# Editing a nanobody against ribosomal protein eS17

The target is small ribosomal subunit protein eS17 from a Candidatus Bathyarchaeota archaeon: MGKIYDSRIKGIARMLLLKYGDRFKDDYYANKEALKKIAKFRSKKLLNRVAGYITSVKSSAGKNQQEEVVEVGEG

The starting binder is a nanobody: QVQLQESGGGLVQAGGSLRLSCTYSGQVSDLTVFGWFRQAPGKERETVATILGDGIIKQYADAVKGRFTISRDNAKDTVYLEMNSLKPEDTAVYYCASRSLRSDTGGFTNWGQGTQVTVSS

This is the structural model for those sequences.
């Protein structure tokens, strides 16, 4: 995970991943299209940020990525 | 590679209560999803409840809403299913399972061996 997302974006995205996780993959633009079909977002910026987080969750294929912030800097 | 062990099943009368426990070990995170599933004889396994690893986001099957509560105690590495107002139709083998929100398949990949719950009328 290379980006920091605020807790609101994480919360929305994780709920959508829990409910519709099989509709998302490691493809930002595909995930944006999937989100448009699933939910109405109050702004394009919000949709884009949620899509970004969902993509970052899916893009750790082949990594045993730590999902907690504290893992940054541990050796 | 999460290992899961259920306990707490048994025989209980209709209207009664029971708490199932699922102790886990291995690689878990706040993106790990735990779930309780059940399978009655001759029926397909069905989702009962799920909880995200942070303990905040929970989902329940319609048939158990208001009666069952899923929760997690990270200090004990345990997920619970509190079952109240039990009905004979809740009789099943209950399984604990886990998956990651990172998974492309969306399926639960780690399963416990199951614990029998029998609700008599």
């Amino acid at each position: 995970m290379g980006k920091i997302y605020d807790s609101r974006i994480k919360g929305i995205a994780r709920m959508l991943l829990l409910k519709y996780g099989d509709r998302f993959k490691d493809d930002y633009y595909a995930n944006k299209e999937a989100l448009k079909k699933i939910a109405k977002f109050r702004s394009k910026k919000l949709l884009n940020r949620v899509a970004g987080y969902i993509t970052s969750v899916k893009s750790s294929a082949g990594k045993n990525q730590q999902e907690e912030v504290v893992e940054v800097g541990e050796g | 590679q999460v290992q899961l062990q259920e306990s707490g099943g048994g025989l209980v009368q209709a209207g009664g209560s029971l708490r199932l426990s699922c102790t886990y070990s291995g690689q878990v995170s706040d993106l790990t999803v735990f779930g309780w599933f059940r399978q009655a004889p001759g029926k397909e396994r069905e989702t009962v409840a799920t909880i995200l690893g942070d303990g905040i986001i929970k989902q329940y099957a319609d048939a158990v809403k208001g009666r069952f509560t899923i929760s997690r105690d990270n200090a004990k590495d345990t997920v619970y299913l509190e079952m109240n107002s039990l009905k004979p139709e809740d009789t099943a083998v209950y399984y604990c399972a886990s998956r990651s929100l990172r998974s492309d398949t969306g399926g639960f990949t780690n399963w416990g061996q199951g614990t029998q719950v029998t609700v008599s009328s």

Numbering is sequential along each chain, with no antibody scheme. At the starting site, target Arg14 forms salt bridges with binder Asp30 and Asp54, while target Met15, Leu17, Leu18 and Val57 offer nonpolar surface. The binder's CDR3 loop also reaches target Lys58 and Glu67.

All structures and binding effects here are computed and would need confirming by experiment. Each variant is compared with the parent, the best design up to that point.

## Ile57 to Thr, Gly107 to Asp, Phe108 to Tyr

What comes of added polarity in CDR2 and CDR3? Predicted affinity increases, and this variant becomes the parent. Thr57 rests against target Arg14 and Met15, as Ile did, and neither CDR3 position touches the target steadily before or after. Binder Gln59 gains contact with target Lys19, while binder Arg102 loses its salt bridge to target Glu67. These changes do not clearly explain the gain.

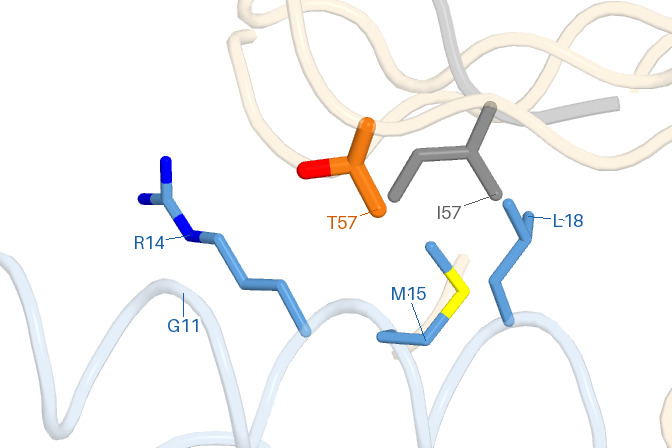
Ile57 to Thr beside target Arg14, Met15 and Leu18, with the old side chain gray, the new one orange and target residues blue. Only one of the repeated predictions is pictured each time, with dashes for its possible hydrogen bonds; the text goes by what most predictions agree on, which may be fewer bonds.

## Lys58 to Asn, Leu101 to Tyr, Ser103 to Gln

Is a CDR2 charge dispensable when CDR3 gains bulk? The variant is far inferior by the score and cannot be placed reliably. In the parent, binder Lys58 only grazes the target, but Leu101 lies against target Leu17, and the backbones at 101 and 103 hydrogen-bond to target Lys58. Larger side chains may disturb that arrangement.

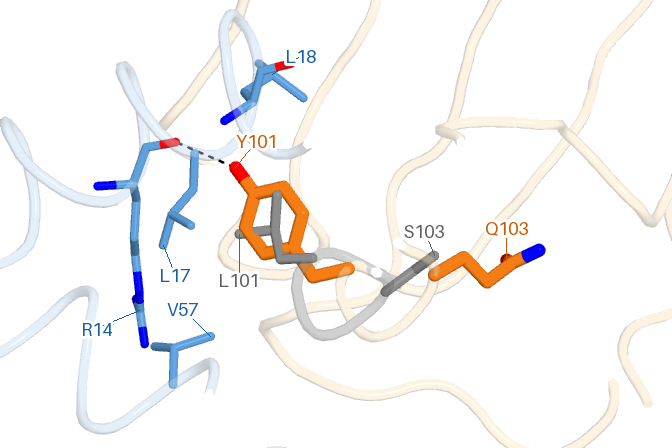
Leu101 to Tyr and Ser103 to Gln, with target Arg14, Leu17, Leu18 and Val57.

## Val28 to Thr, Thr57 to Ile

How does a polar edit in CDR1 fare alongside a return to Ile in CDR2? The pair is predicted to diminish binding. Ile57 adds contact with target Gly11, but position 28 loses its backbone hydrogen bond to target Val70, and binder Gln59 leaves target Lys19. Either edit could be responsible.

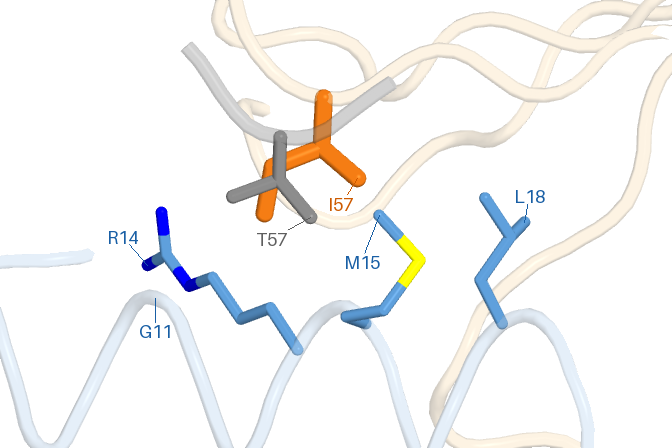
Thr57 to Ile, with target Gly11, Arg14, Met15 and Leu18.

## Thr57 to Ala, Leu101 to Phe

What if CDR2 gets a smaller side chain and CDR3 an aromatic one? This variant underperforms in silico, and its placement is uncertain. Ala offers less surface to target Arg14 and Met15, and a rigid ring may fit poorly where Leu101 meets target Leu17.

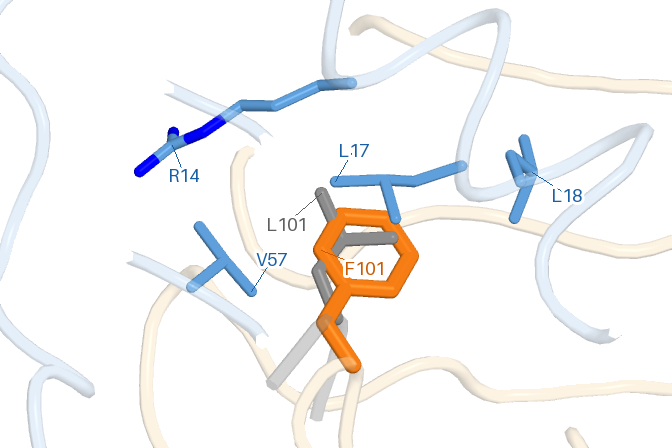
Leu101 to Phe, with target Arg14, Leu17, Leu18 and Val57.

## Ser29 to Arg, Gln59 to Lys

Does positive charge suit CDR1 and CDR2? It is computed to be unfavorable here. Ser29 hydrogen-bonds to target Glu67, whereas Arg29 finds no lasting partner. Lys59 keeps the contact with target Lys19, but may pay for bringing like charges together.

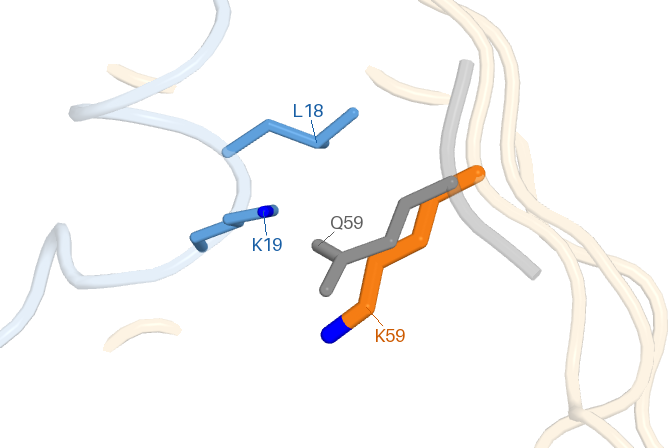
Gln59 to Lys, with target Leu18 and Lys19.

## Ser103 to Asp, Gly106 to Leu

What do an acid and a nonpolar side chain bring to CDR3? They are predicted to boost binding greatly, and both are carried forward. Gly106 only brushes target Asp22, whereas Leu106 settles against target Gly21 and Asp22. Asp103 keeps the backbone hydrogen bond to target Lys58, and binder Leu101 now reaches target Arg14. Closer packing plausibly helps, though neither edit is tested alone.

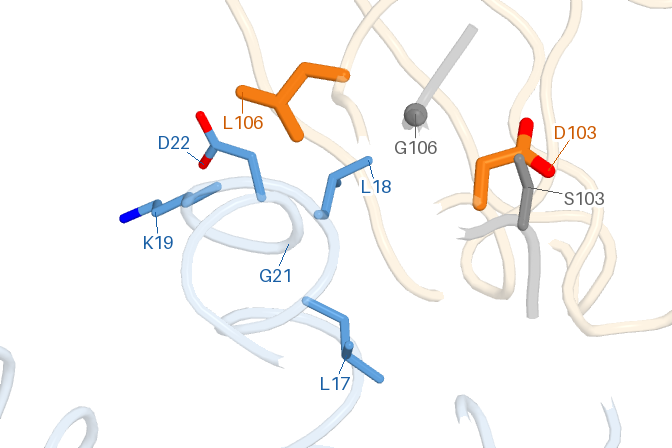
Gly106 to Leu and Ser103 to Asp, with target Leu18, Lys19, Gly21 and Asp22.

## Arg99 to Trp, Asp103 to Glu

Can CDR3 take an indole ring and a longer acid? Predicted affinity decreases sharply, with no dependable binding geometry. The parent's Arg99 hydrogen-bonds to the backbone of target Leu18, a bond Trp is unlikely to reproduce. Glu103 keeps its charge but may also contribute to the loss.

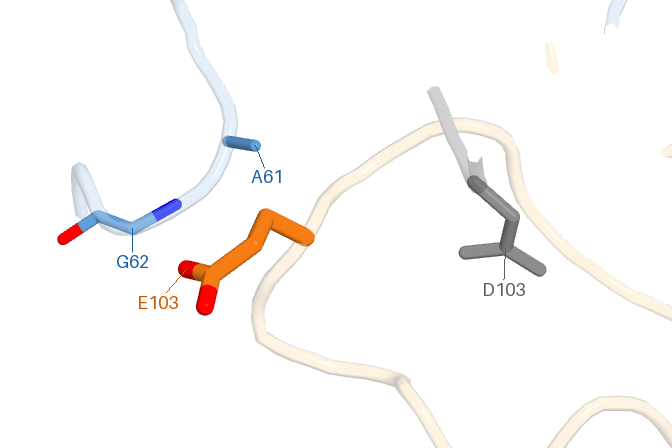
Asp103 to Glu, laid onto the parent's pose, with target Ala61 and Gly62.

## Asp30 to Gly, Asp54 to Asn

What happens without these acids in CDR1 and CDR2? The variant underperforms badly in silico. Asp30 only skims target Arg14 in the parent, and Gly30 has no steady contact. Neutral Asn54 cannot keep the salt bridge to that arginine, which is the likelier cause.

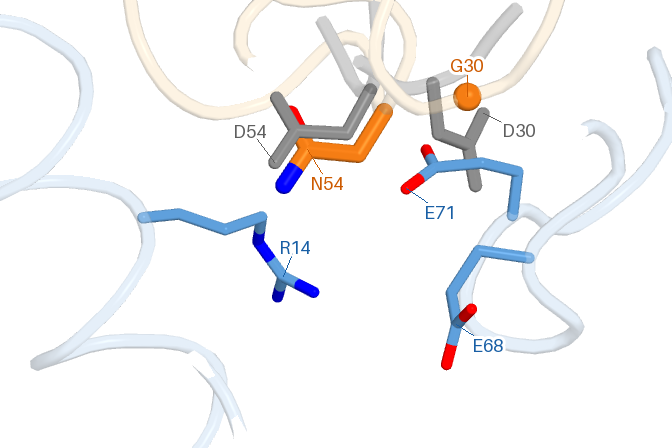
Asp54 to Asn and Asp30 to Gly, with target Arg14, Glu68 and Glu71.

## Asp30 to Gly, Leu52 to Phe

And if Gly30 comes with a ring in CDR2? The combination is computed to be strongly unfavorable. Gly30 stays marginal, while Phe52 extends Leu's contact with target Arg14 to Met15 and Leu18. Binder Asp104 gains a salt bridge to target Lys58, but binder Thr57 and Gln59 lose target Met15 and Lys19. The ring may displace its neighbors, although Gly30 could itself be costly.

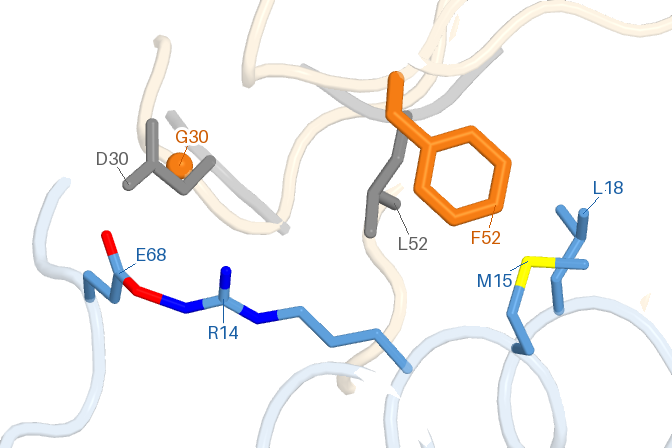
Leu52 to Phe and Asp30 to Gly, with target Arg14, Met15, Leu18 and Glu68.

## Asp54 to Arg, Arg102 to Thr

Can arginine move from CDR3 to CDR2? The result is far inferior by the score. Arg54 loses the salt bridge and probably repels target Arg14. Thr102 still touches target Val57, but lacks both Arg102's hydrogen bond to that residue's backbone and the salt bridge to target Glu67 that is present again in this parent.

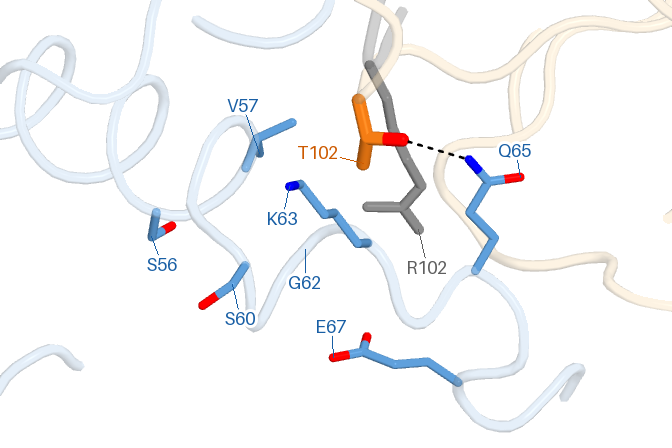
Arg102 to Thr, with target Val57, Ser60, Gln65 and Glu67.

## Asp30 to Val, Arg99 to Lys, Asp103 to Gly

How does the binder respond to losing acids and shortening a basic residue? Predicted affinity decreases steeply, and the binder shifts position. Val30 stays peripheral, and Lys99 fails to keep Arg's hydrogen bond to target Leu18. Gly103 adds a backbone bond to target Val57, but binder Arg102 lets go of that residue and binder Leu101 leaves target Arg14. Charge alone may be insufficient at 99.

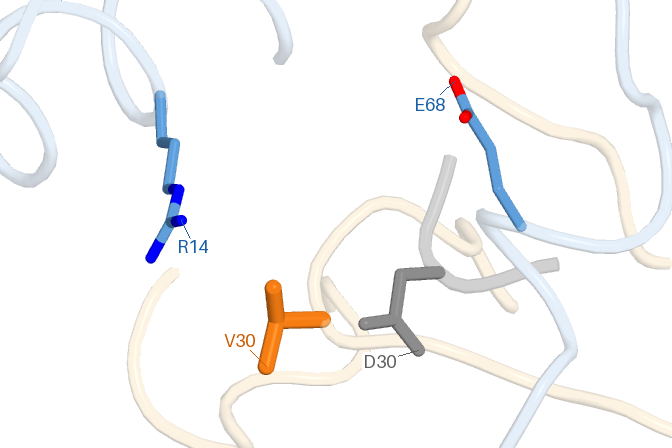
Asp30 to Val, with target Arg14 and Glu68.

## Leu52 to Gln, Leu106 to Lys

Can polar side chains stand in for these CDR2 and CDR3 leucines? They are predicted to diminish binding severely, leaving the complex ill defined. Leu52 covers target Arg14, and Leu106 covers target Gly21 and Asp22. Lys106 could in principle pair with that aspartate, but nonpolar packing at one or both positions seems to matter more.

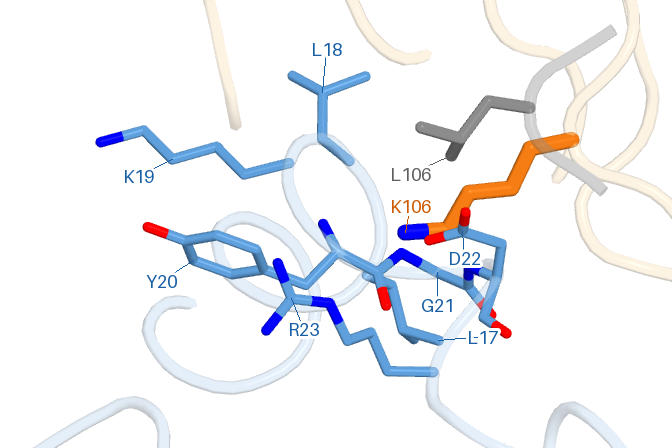
Leu106 to Lys, laid onto the parent's pose, with target Lys19, Gly21 and Asp22.

## Leu31 to Tyr, Val33 to Trp

What do large aromatics do in CDR1? The variant falls far below the parent by the score and has no trustworthy placement. Leu31 and Val33 meet target Val57 and Leu18, respectively, and these nonpolar contacts may leave too little room for rings.

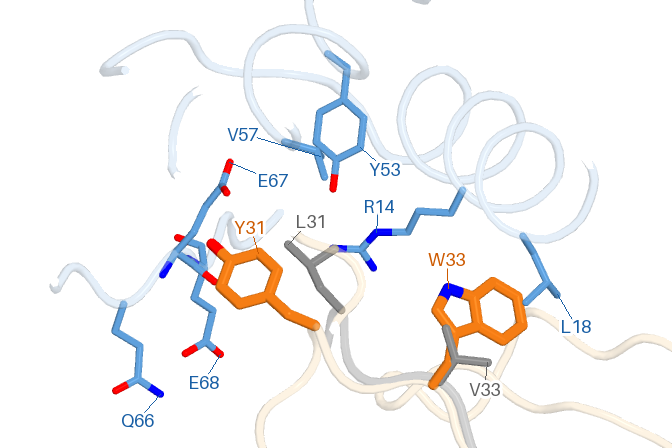
Leu31 to Tyr and Val33 to Trp, laid onto the parent's pose, with target Leu18, Tyr53 and Val57.

## Leu52 to Arg, Asp54 to Glu

How does CDR2 fare with a new base and a longer acid? It underperforms heavily in silico, and the binding mode is unresolved. Arg52 puts positive charge where Leu lies against target Arg14. Glu54 keeps the charge for a salt bridge to that arginine, though perhaps not the geometry.

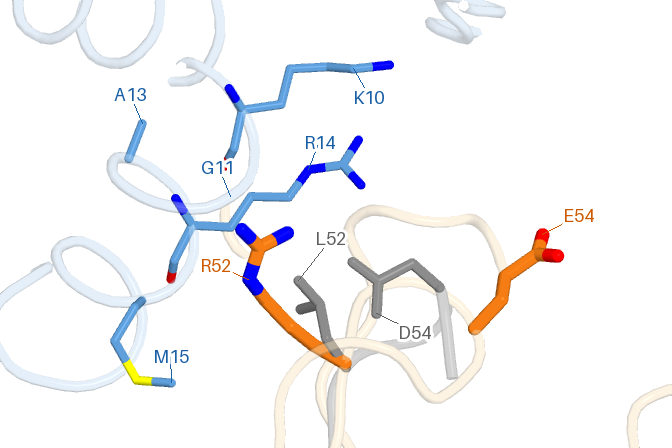
Leu52 to Arg and Asp54 to Glu, laid onto the parent's pose, with target Gly11, Arg14 and Met15.

## Asp54 to Pro, Arg102 to Leu

Can nonpolar residues replace these charges in CDR2 and CDR3? The exchange is computed to be highly unfavorable, with no reliable complex. Neither side chain can form the parent's salt bridges, from 54 to target Arg14 and from 102 to target Glu67. Proline may also distort the loop.

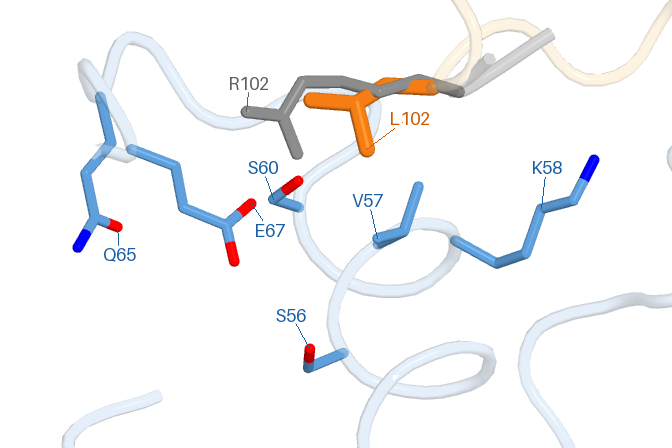
Arg102 to Leu, laid onto the parent's pose, with target Val57, Ser60 and Glu67.

## Val33 to Leu, Asp54 to Gln, Arg102 to Lys

What about chemically related replacements across the loops? Predicted affinity decreases greatly, and the binder's position is doubtful. Gln54 lacks the charge that pairs with target Arg14, Leu33 may crowd target Leu18, and Lys102 may miss Arg's bond to the target Val57 backbone. Their effects cannot be separated.

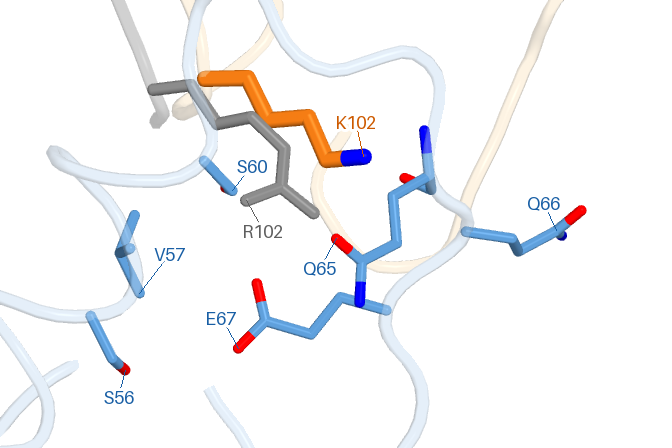
Arg102 to Lys, laid onto the parent's pose, with target Val57, Ser60 and Glu67.

## Asp30 to Thr, Leu101 to Ile, Arg102 to Leu

Do branched, uncharged residues suit CDR1 and CDR3? This variant is much inferior by the score, and its pose moves. Thr30 remains marginal. Leu101 spans target Arg14, Leu17 and Leu18, whereas Ile keeps only Leu17, suggesting that shape matters. Leu102 touches target Val57 without Arg's polar bonds, and binder Leu31 loses its contact with that valine.

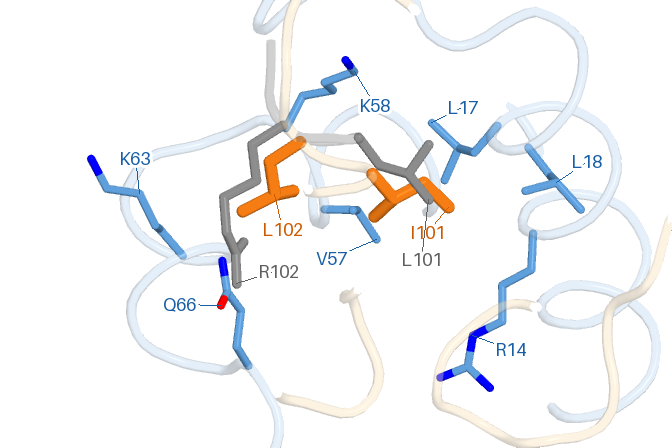
Arg102 to Leu and Leu101 to Ile, with target Arg14, Leu17, Leu18 and Val57.

## Asp103 to Ser, Leu106 to Thr

What follows from small hydroxyl side chains in CDR3? They are predicted to diminish binding. Ser103 keeps the backbone bond to target Lys58, and Thr106 still meets target Gly21 and Asp22. However, binder Arg99 loses its bond to target Leu18, and binder Leu101 leaves target Arg14. The parent's residues may help seat the whole loop.

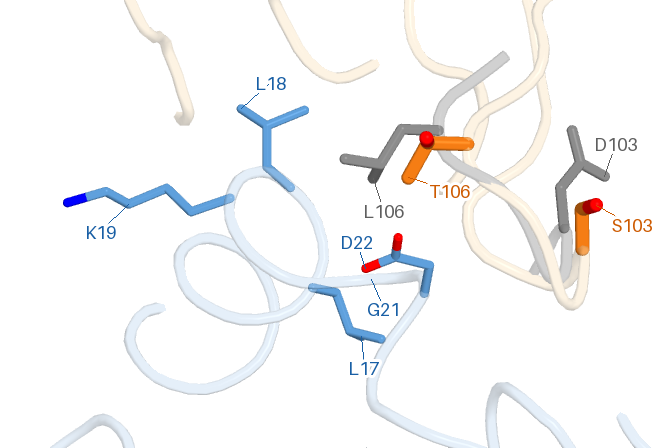
Leu106 to Thr and Asp103 to Ser, with target Leu18, Gly21 and Asp22.

## Thr57 to Asn, Asp104 to Tyr

What do an amide in CDR2 and a phenol ring in CDR3 contribute? The variant outperforms the parent in silico, and both edits are kept. Position 57 trades target Met15 for Leu18. Asp104 only grazes the target, whereas Tyr104 lies against target Lys25, Lys58 and Ala61 and hydrogen-bonds to the Lys58 backbone. A ring suits the nonpolar stems of lysines, which may offset binder Arg102 losing its bond to target Val57, though Asn57 could share the credit.

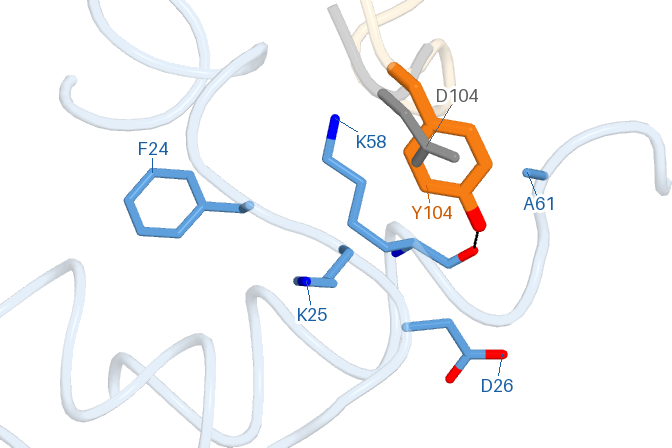
Asp104 to Tyr, with target Phe24, Lys25, Lys58 and Ala61.

## What this target wants from a binder

This last variant is the best overall, far superior to the start by the score and with a confidently modelled interface. It carries Asn57, Asp103, Tyr104, Leu106, Asp107 and Tyr108: QVQLQESGGGLVQAGGSLRLSCTYSGQVSDLTVFGWFRQAPGKERETVATILGDGINKQYADAVKGRFTISRDNAKDTVYLEMNSLKPEDTAVYYCASRSLRDYTLDYTNWGQGTQVTVSS

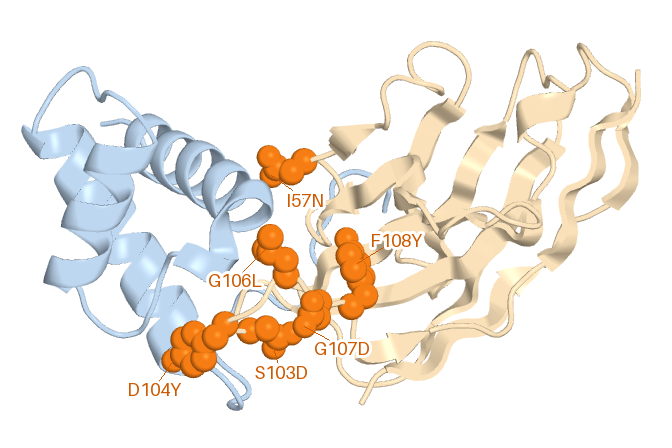
The final complex, with the target pale blue, the binder pale orange and side chains that differ from the start as orange spheres.

The predictions favor meeting target Arg14 with a short acid, binder Asp54, and the aliphatic binder residues Leu52 and Leu101. Binder Leu31 and Val33 supply modestly sized nonpolar partners for target Val57 and Leu18, and binder Asn57 also touches Leu18.

In CDR3, they favor Arg99 for its bond to the target Leu18 backbone, and Arg102, which ends up against target Ser60, Ala61 and Gln65. The binder backbone at 101 and 103 holds target Lys58, with Asp preferred at 103. Edges that start with little contact appear to reward larger side chains: binder Leu106 by target Gly21 and Asp22, and binder Tyr104 by target Lys25 and Lys58.

The predictions disfavor aromatics at binder positions 31, 33, 52 and 101, positive charge facing target Arg14, and replacing binder Asp30, Asp54, Arg99 or Arg102. Because every variant combines edits, each preference for a single position remains an inference.